Mutating an antibody against a Celeribacter DUF6455 protein

The antibody in this study covered a mostly helical surface on a DUF6455 family protein from Celeribacter sp., where hydrophobic side chains lay among polar and charged ones. Every structure was computed, and each effect came from comparing predicted interfaces rather than from measurement.

Target: MPMSVNPTFRGHSMLLSEMAETLGVDLAGAVRRGDIAPLDLVNRVYRCQSCSSPDICSKFIAAHKQTGARLAPCYCRNKEALEQMARVEATPSTRARSDKR

Starting antibody Fv: VH: QVQLVQSGAEVKKPGSSVKVSCKASGGSIGDYILSWVRQAPGQGLEWMGGIITFFGVANYAQKFQGRVTITADESTSTAYMELSSLRSEDTAVYYCARPGDDHRYYAIDVWGKGTTVTVSS VL: QSVLTQPPSVSAAPGQKVTISCSGSSSNIERNSVSWYQQLPGTAPKLLIYDNNKRPSGIPDRFSGSKSGTSATLGITGLQTGDEADYYCGTINKEHNTPAVFGGGTKLTVL

A model of the two together, with the target as the first chain:
Amino acid sequence: MPMSVNPTFRGHSMLLSEMAETLGVDLAGAVRRGDIAPLDLVNRVYRCQSCSSPDICSKFIAAHKQTGARLAPCYCRNKEALEQMARVEATPSTRARSDKR
Amino acid sequence: QVQLVQSGAEVKKPGSSVKVSCKASGGSIGDYILSWVRQAPGQGLEWMGGIITFFGVANYAQKFQGRVTITADESTSTAYMELSSLRSEDTAVYYCARPGDDHRYYAIDVWGKGTTVTVSS
Amino acid sequence: QSVLTQPPSVSAAPGQKVTISCSGSSSNIERNSVSWYQQLPGTAPKLLIYDNNKRPSGIPDRFSGSKSGTSATLGITGLQTGDEADYYCGTINKEHNTPAVFGGGTKLTVL
């Protein structure tokens, strides 16, 4: 029986979004803020579609759901980009300057 | 097999707006970038913008920025393109189009039949 | 003005071969996948070639694509009168934040 839902653009959009959240990145927010271009987001989904490891990706996300992760797994086709975005999101904010002016 | 069914031809006056619809049948519009491409009489294809419906993000060609709004309604499997401040040079066939189900394509594979918009002089 | 340059027209006799060029830059053709579209008179465009040289299901192998540097080429062998159409190359242009940039089109006449 053919699979009626092959993980495609939507399936990989979900995985990418969940991996990003695991690393502390809100992708839709990043686009709205101008941290990444909309086309760049599309390219990230297409890179994710080339991944041969979606099941392992899901397991990684599930294992880190409560704790988060500092680094994306080595097989992730978006590892460098996601980690860079995570560093931007972690840039010291008003918390590091707790004396709000 | 997915088909994109577009709304009918429109005749508009300069300065007005047009809103063209594009309904996906046999599949979803929400899993892909759905693009709008126009073609003026005797001219080539011109990408206007697109929408990534899962993320709620639209993107527009610089030429149309400020005049075009692209939206989607996943519950009806329908996308919309609205072009405002119409001019005679906006007379064209407007296509909606998306990649095929094989997302390895970085190409537009499924095209609507087009919607003719005529802006009267 | 298109950033992808195609000849405005080409022609050849039935049974012959033609090529259609698409010239661009490192930011579009060299770094990105090239696609080709056929538009028969009065119809919507149809994808012929994706990812530089691959054919979707249903496209005969007499259509071929290639890319070298900042140029791409569509090849059509065994020309038929039904191949008379406009042909467009396309690719992504990250500088303009578009998912597709099209060439100006090439009109193929089969004489």

HC and LC mark the antibody's heavy and light chains, each numbered sequentially, and residues without either label belong to the target. Each round mutated the parent sequence, the best design up to that point.

Round 1 combined HC I33L and HC F55R. HC I33, in CDR-H1, had packed against F9 and V42, and HC F55, in CDR-H2, against S13, L27 and L41. With these mutations, predicted binding weakened sharply. No reliable pose emerged. A charge among leucines was a plausible cause, though either mutation could have contributed.

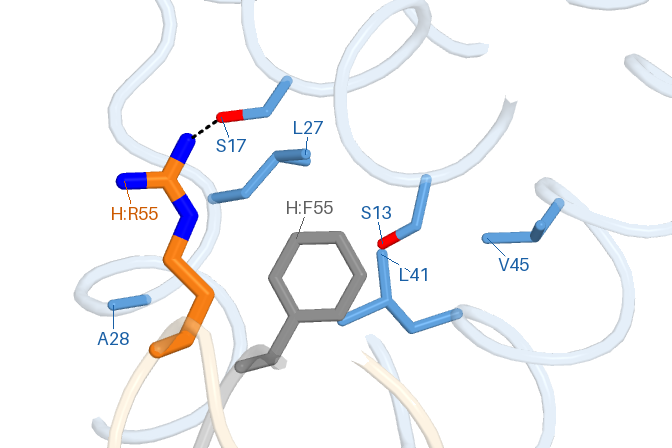
HC F55R near target S13, L27 and L41, with the old side chain gray, the new one orange and the target's residues blue. In every panel, a dashed line is a polar contact in that particular model; the text goes by what most predictions agree on, which may be fewer bonds.

Round 2 paired HC F55N, at the same ring, with HC D101M, at a CDR-H3 residue without steady contact. When they were modeled, the complex was greatly destabilized and its arrangement uncertain. A small polar amide probably could not replace the ring's hydrophobic surface.

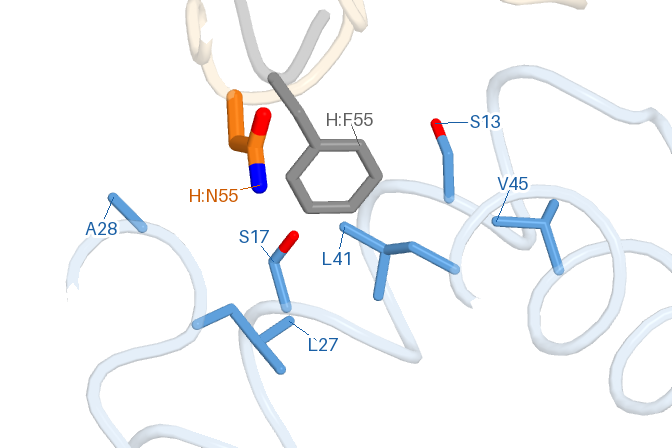
HC F55N beside target S13, L27 and L41.

Round 3 tried HC F55R alongside LC I92Y, in CDR-L3, where the isoleucine had rested on L39. Predicted affinity stood far below that of the parent sequence, again without a dependable pose. Losing HC F55 was the common thread so far.

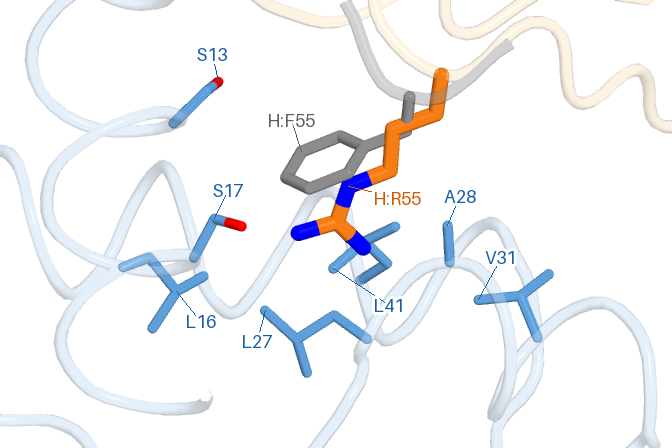
HC F55R laid onto the parent's pose, near target S13, L27 and L41.

Round 4 made HC Y106H and LC I92R. The CDR-H3 tyrosine had hydrogen-bonded to N43 and leaned on Y46, while the isoleucine touched L39. Against the parent sequence, the pair was computed to be about equivalent. The histidine held no steady contact and the arginine only grazed L39 and N43, so neither original contact seemed essential at this stage.

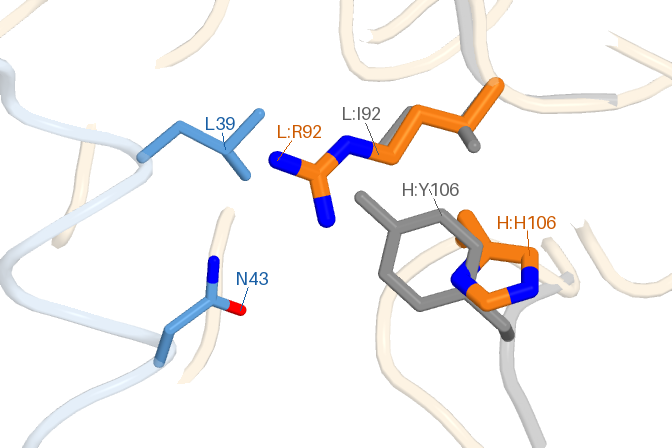
HC Y106H and LC I92R with target L39 and N43, the old binder laid onto the new pose.

Round 5 introduced HC V57G and HC H103Y. The CDR-H2 valine had covered V31 and P38, and the CDR-H3 histidine had skimmed Y46. The antibody was now predicted to bind less readily, and could not be placed with confidence. Glycine may have removed useful packing and loosened the loop.

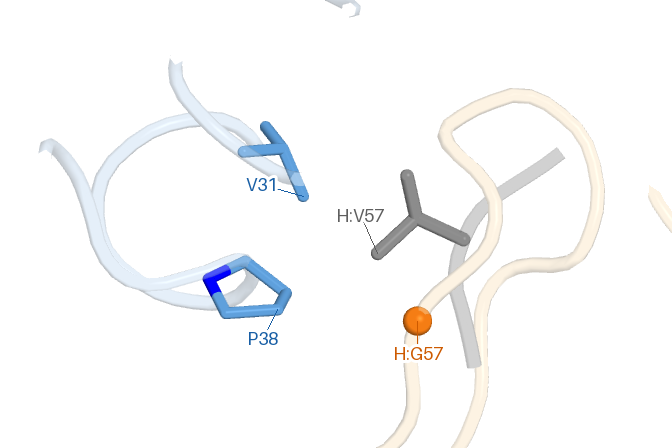
HC V57G next to target V31 and P38.

Round 6 tested LC N97K alone, at a CDR-L3 asparagine that had brushed A37, P38 and L39. With it, the modeled antibody gripped the target better, and this became the parent sequence. The pose shifted: the lysine lay against Y46, HC N59 and LC H96 reached L39, and HC D31 lost its salt bridge to R10. The added packing apparently outweighed that loss.

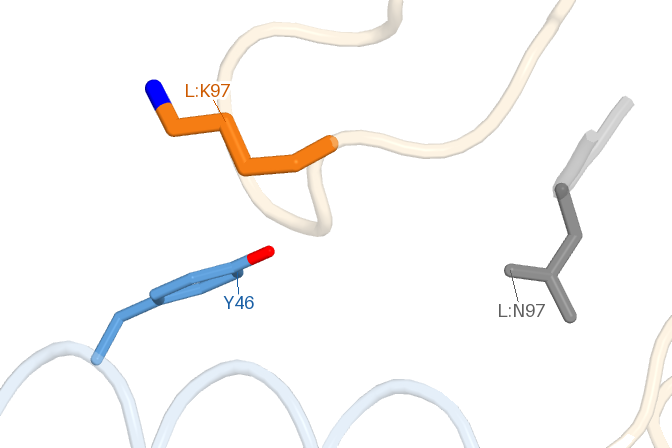
LC N97K and target Y46, with the old binder laid onto the new pose.

Round 7 joined HC D31V to HC F54L. The CDR-H1 aspartate had hydrogen-bonded to T8 and, backbone to backbone, to R10, and the CDR-H2 phenylalanine had lain across R10, S13 and M14. With both, computed binding fell steeply and the pose became unreliable. Losing a polar anchor and a flat ring together may have undone the hold around R10.

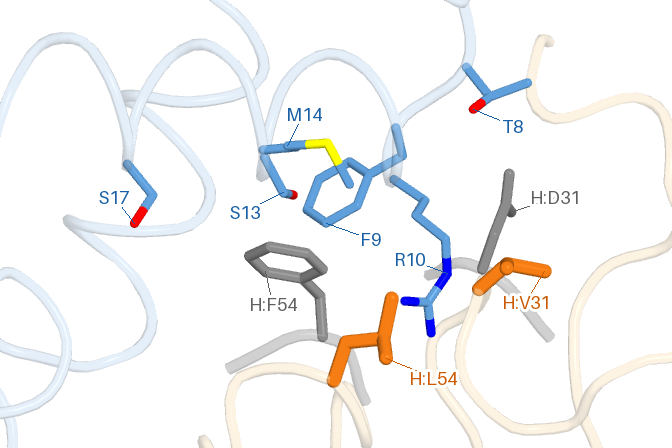
HC D31V and HC F54L laid onto the parent's pose, near target T8, R10, S13 and M14.

Round 8 replaced that ring through HC F54R and added LC E95I, where the CDR-L3 glutamate had only brushed N43 and Y46. In the model, the complex was strongly destabilized, with no trustworthy pose. An arginine beside R10 could have brought like charges together.

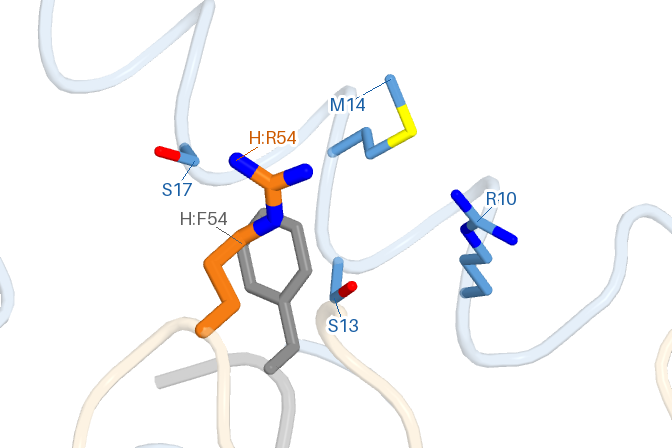
HC F54R facing target R10, S13 and M14.

Round 9 made only HC F55A, where the ring now touched S13, L41 and V45. Predicted affinity stood far below the parent's, and no convincing pose was found. This isolated the position: alanine added no charge, so lost hydrophobic bulk was the likely problem.

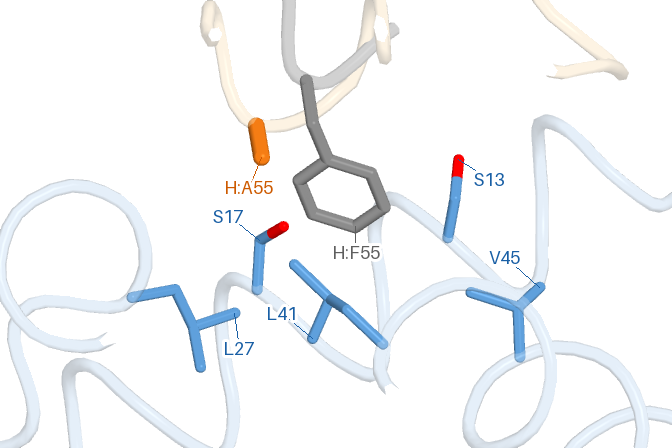
HC F55A among target S13, L41 and V45.

Round 10 brought HC Y105R, at a CDR-H3 residue lacking steady contact, and LC K97D, at the lysine lying on Y46. The pair was predicted to outperform the parent sequence and was carried forward. In a shifted pose, HC R105 made a backbone hydrogen bond to Y46, while LC D97 packed against P38 and L39 and hydrogen-bonded to the L39 backbone. HC Y106 gained L39 and V42, though the previous parent's other new L39 contacts went. Aspartate suits an exposed backbone amide, but the credit could not be divided.

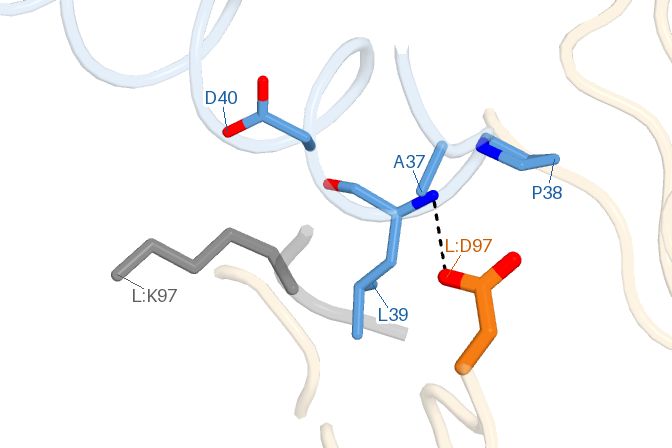
LC K97D near target P38, L39 and D40, with the old binder laid onto the new pose.

Round 11 made HC Y106R and LC D97E. The tyrosine had touched L39, V42 and Y46 and bonded to N43, and the aspartate had held P38 and L39. The antibody was now expected to bind much less readily. The arginine scarcely reached Y46, and the glutamate left L39 to bond with Y46. Its extra carbon may have spoiled the backbone fit, or the tyrosine may have mattered more than in round 4.

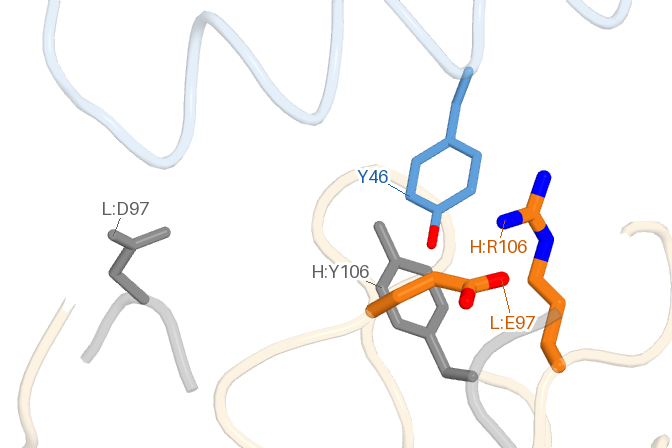
HC Y106R and LC D97E with target Y46, the old binder laid onto the new pose.

Round 12 combined HC F54G, at the ring over R10, S13 and M14, with LC T98Y, at a CDR-L3 threonine grazing L39. With these, the predicted grip was worse. Glycine kept only faint contact with R10 and S13, the tyrosine found no steady partner, and HC F55 lost L27. The two phenylalanines may have supported each other.

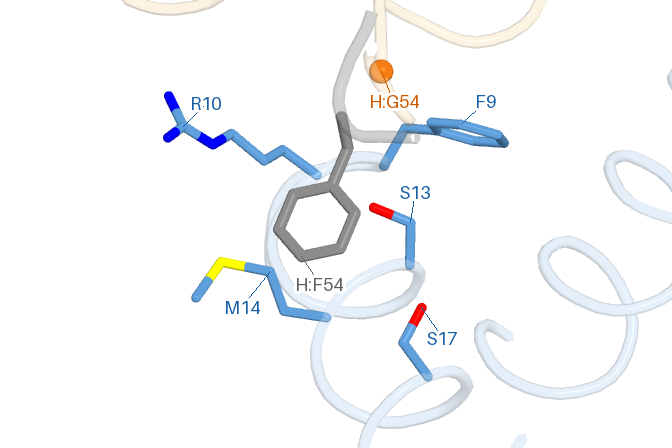
HC F54G opposite target R10, S13 and M14.

Round 13 paired HC I33P, where the isoleucine now touched V42, with HC G56D, at a CDR-H2 glycine without steady contact. With them, predicted binding improved, giving a new parent sequence. The proline met F9, while the aspartate engaged nothing steadily. HC S28 bonded to R10, and HC D31 gained backbone hydrogen bonds with F9 and R10. Proline may have braced CDR-H1, although it was not tested alone.

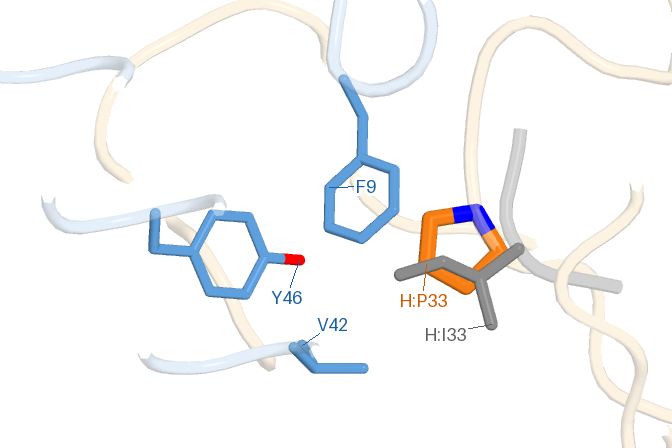
HC I33P near target F9, V42 and Y46.

Round 14 tried HC I52Y and HC P99R. The CDR-H2 isoleucine had packed against F9 and V42, and the CDR-H3 proline had skimmed Y46. When they were modeled, the complex was heavily destabilized. The tyrosine added a hydrogen bond to S13 and the arginine one to Y46, but the pose moved and the CDR-H1 bonds from round 13 vanished. The larger side chains perhaps pushed the antibody out of register.

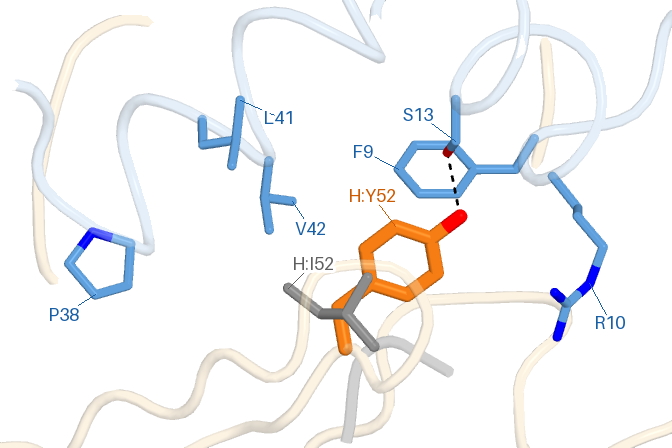
HC I52Y among target F9, S13 and V42.

Round 15 made LC I92V, at the isoleucine on L39. Computed affinity stood about level with the parent's, which was retained. Valine still reached L39, so the missing carbon seemed dispensable.

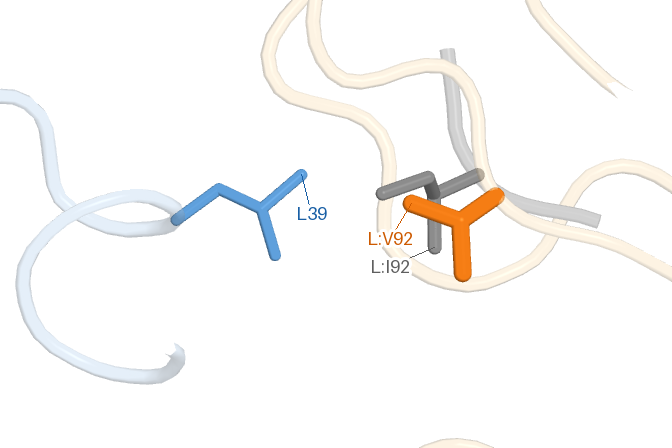
LC I92V beside target L39.

Round 16 introduced HC G30Y, at a CDR-H1 glycine grazing R10, and LC N32Y, at a CDR-L1 residue without steady contact. The prediction put this pair ahead, and it became the parent sequence. Neither tyrosine made substantial contact. Elsewhere, HC I52 gained P38 and L41 and HC Y106 bonded to N43, while a few contacts, including an HC D31 backbone bond to F9, disappeared. The new side chains' own contacts did not explain the gain.

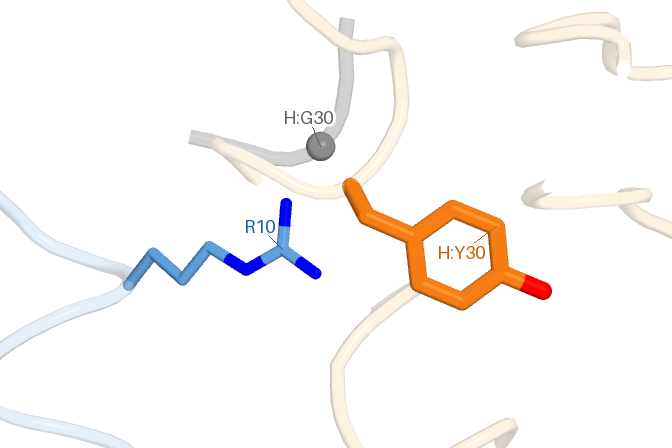
HC G30Y near target R10.

Round 17 made HC Y32R and HC F55Y. The CDR-H1 tyrosine had rested on F9, and the phenylalanine on S13, L27, A28 and L41, with a backbone bond to R32. The antibody was predicted to bind about as before, so the parent sequence stayed. The arginine hardly touched F9, but HC Y55 kept the ring's packing and added hydrogen bonds to S17 and the S13 backbone. Gains and losses may have canceled.

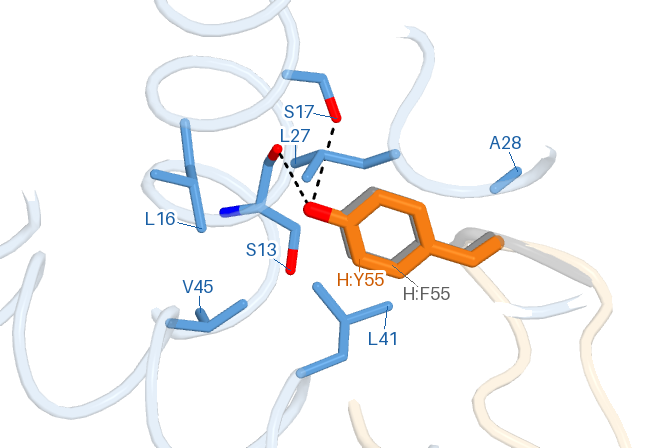
HC F55Y among target S13, S17, L27 and L41.

The best design was the one from round 16, carrying HC G30Y, HC I33P, HC G56D, HC Y105R, LC N32Y and LC N97D. Its predicted binding was far better than the starting antibody's, with a confidently modeled interface.

Final sequence: VH: QVQLVQSGAEVKKPGSSVKVSCKASGGSIYDYPLSWVRQAPGQGLEWMGGIITFFDVANYAQKFQGRVTITADESTSTAYMELSSLRSEDTAVYYCARPGDDHRRYAIDVWGKGTTVTVSS VL: QSVLTQPPSVSAAPGQKVTISCSGSSSNIERYSVSWYQQLPGTAPKLLIYDNNKRPSGIPDRFSGSKSGTSATLGITGLQTGDEADYYCGTINKEHDTPAVFGGGTKLTVL

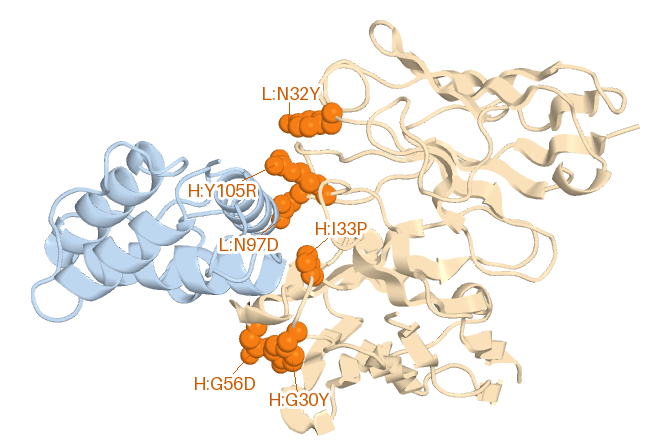
The final complex, with the target pale blue, the antibody pale orange and side chains that differ from the start as orange spheres.

For this target, the predictions favor an aromatic ring at HC 55 against L27 and L41, phenylalanine at HC 54 across R10, S13 and M14, and compact hydrophobic residues at HC 33, HC 52 and HC 57 over F9, V42, P38 and V31. Around that core, the best model used acidic HC D31 and HC E74 against R10, LC K94 against D40, a short aspartate at LC 97 for the L39 backbone, and HC R105 and HC Y106 around Y46 and N43. LC 92 appeared tolerant. The predictions argue against shrinking or charging either CDR-H2 ring and, less cleanly because those mutations came in pairs, against enlarging HC 52 or lengthening LC D97.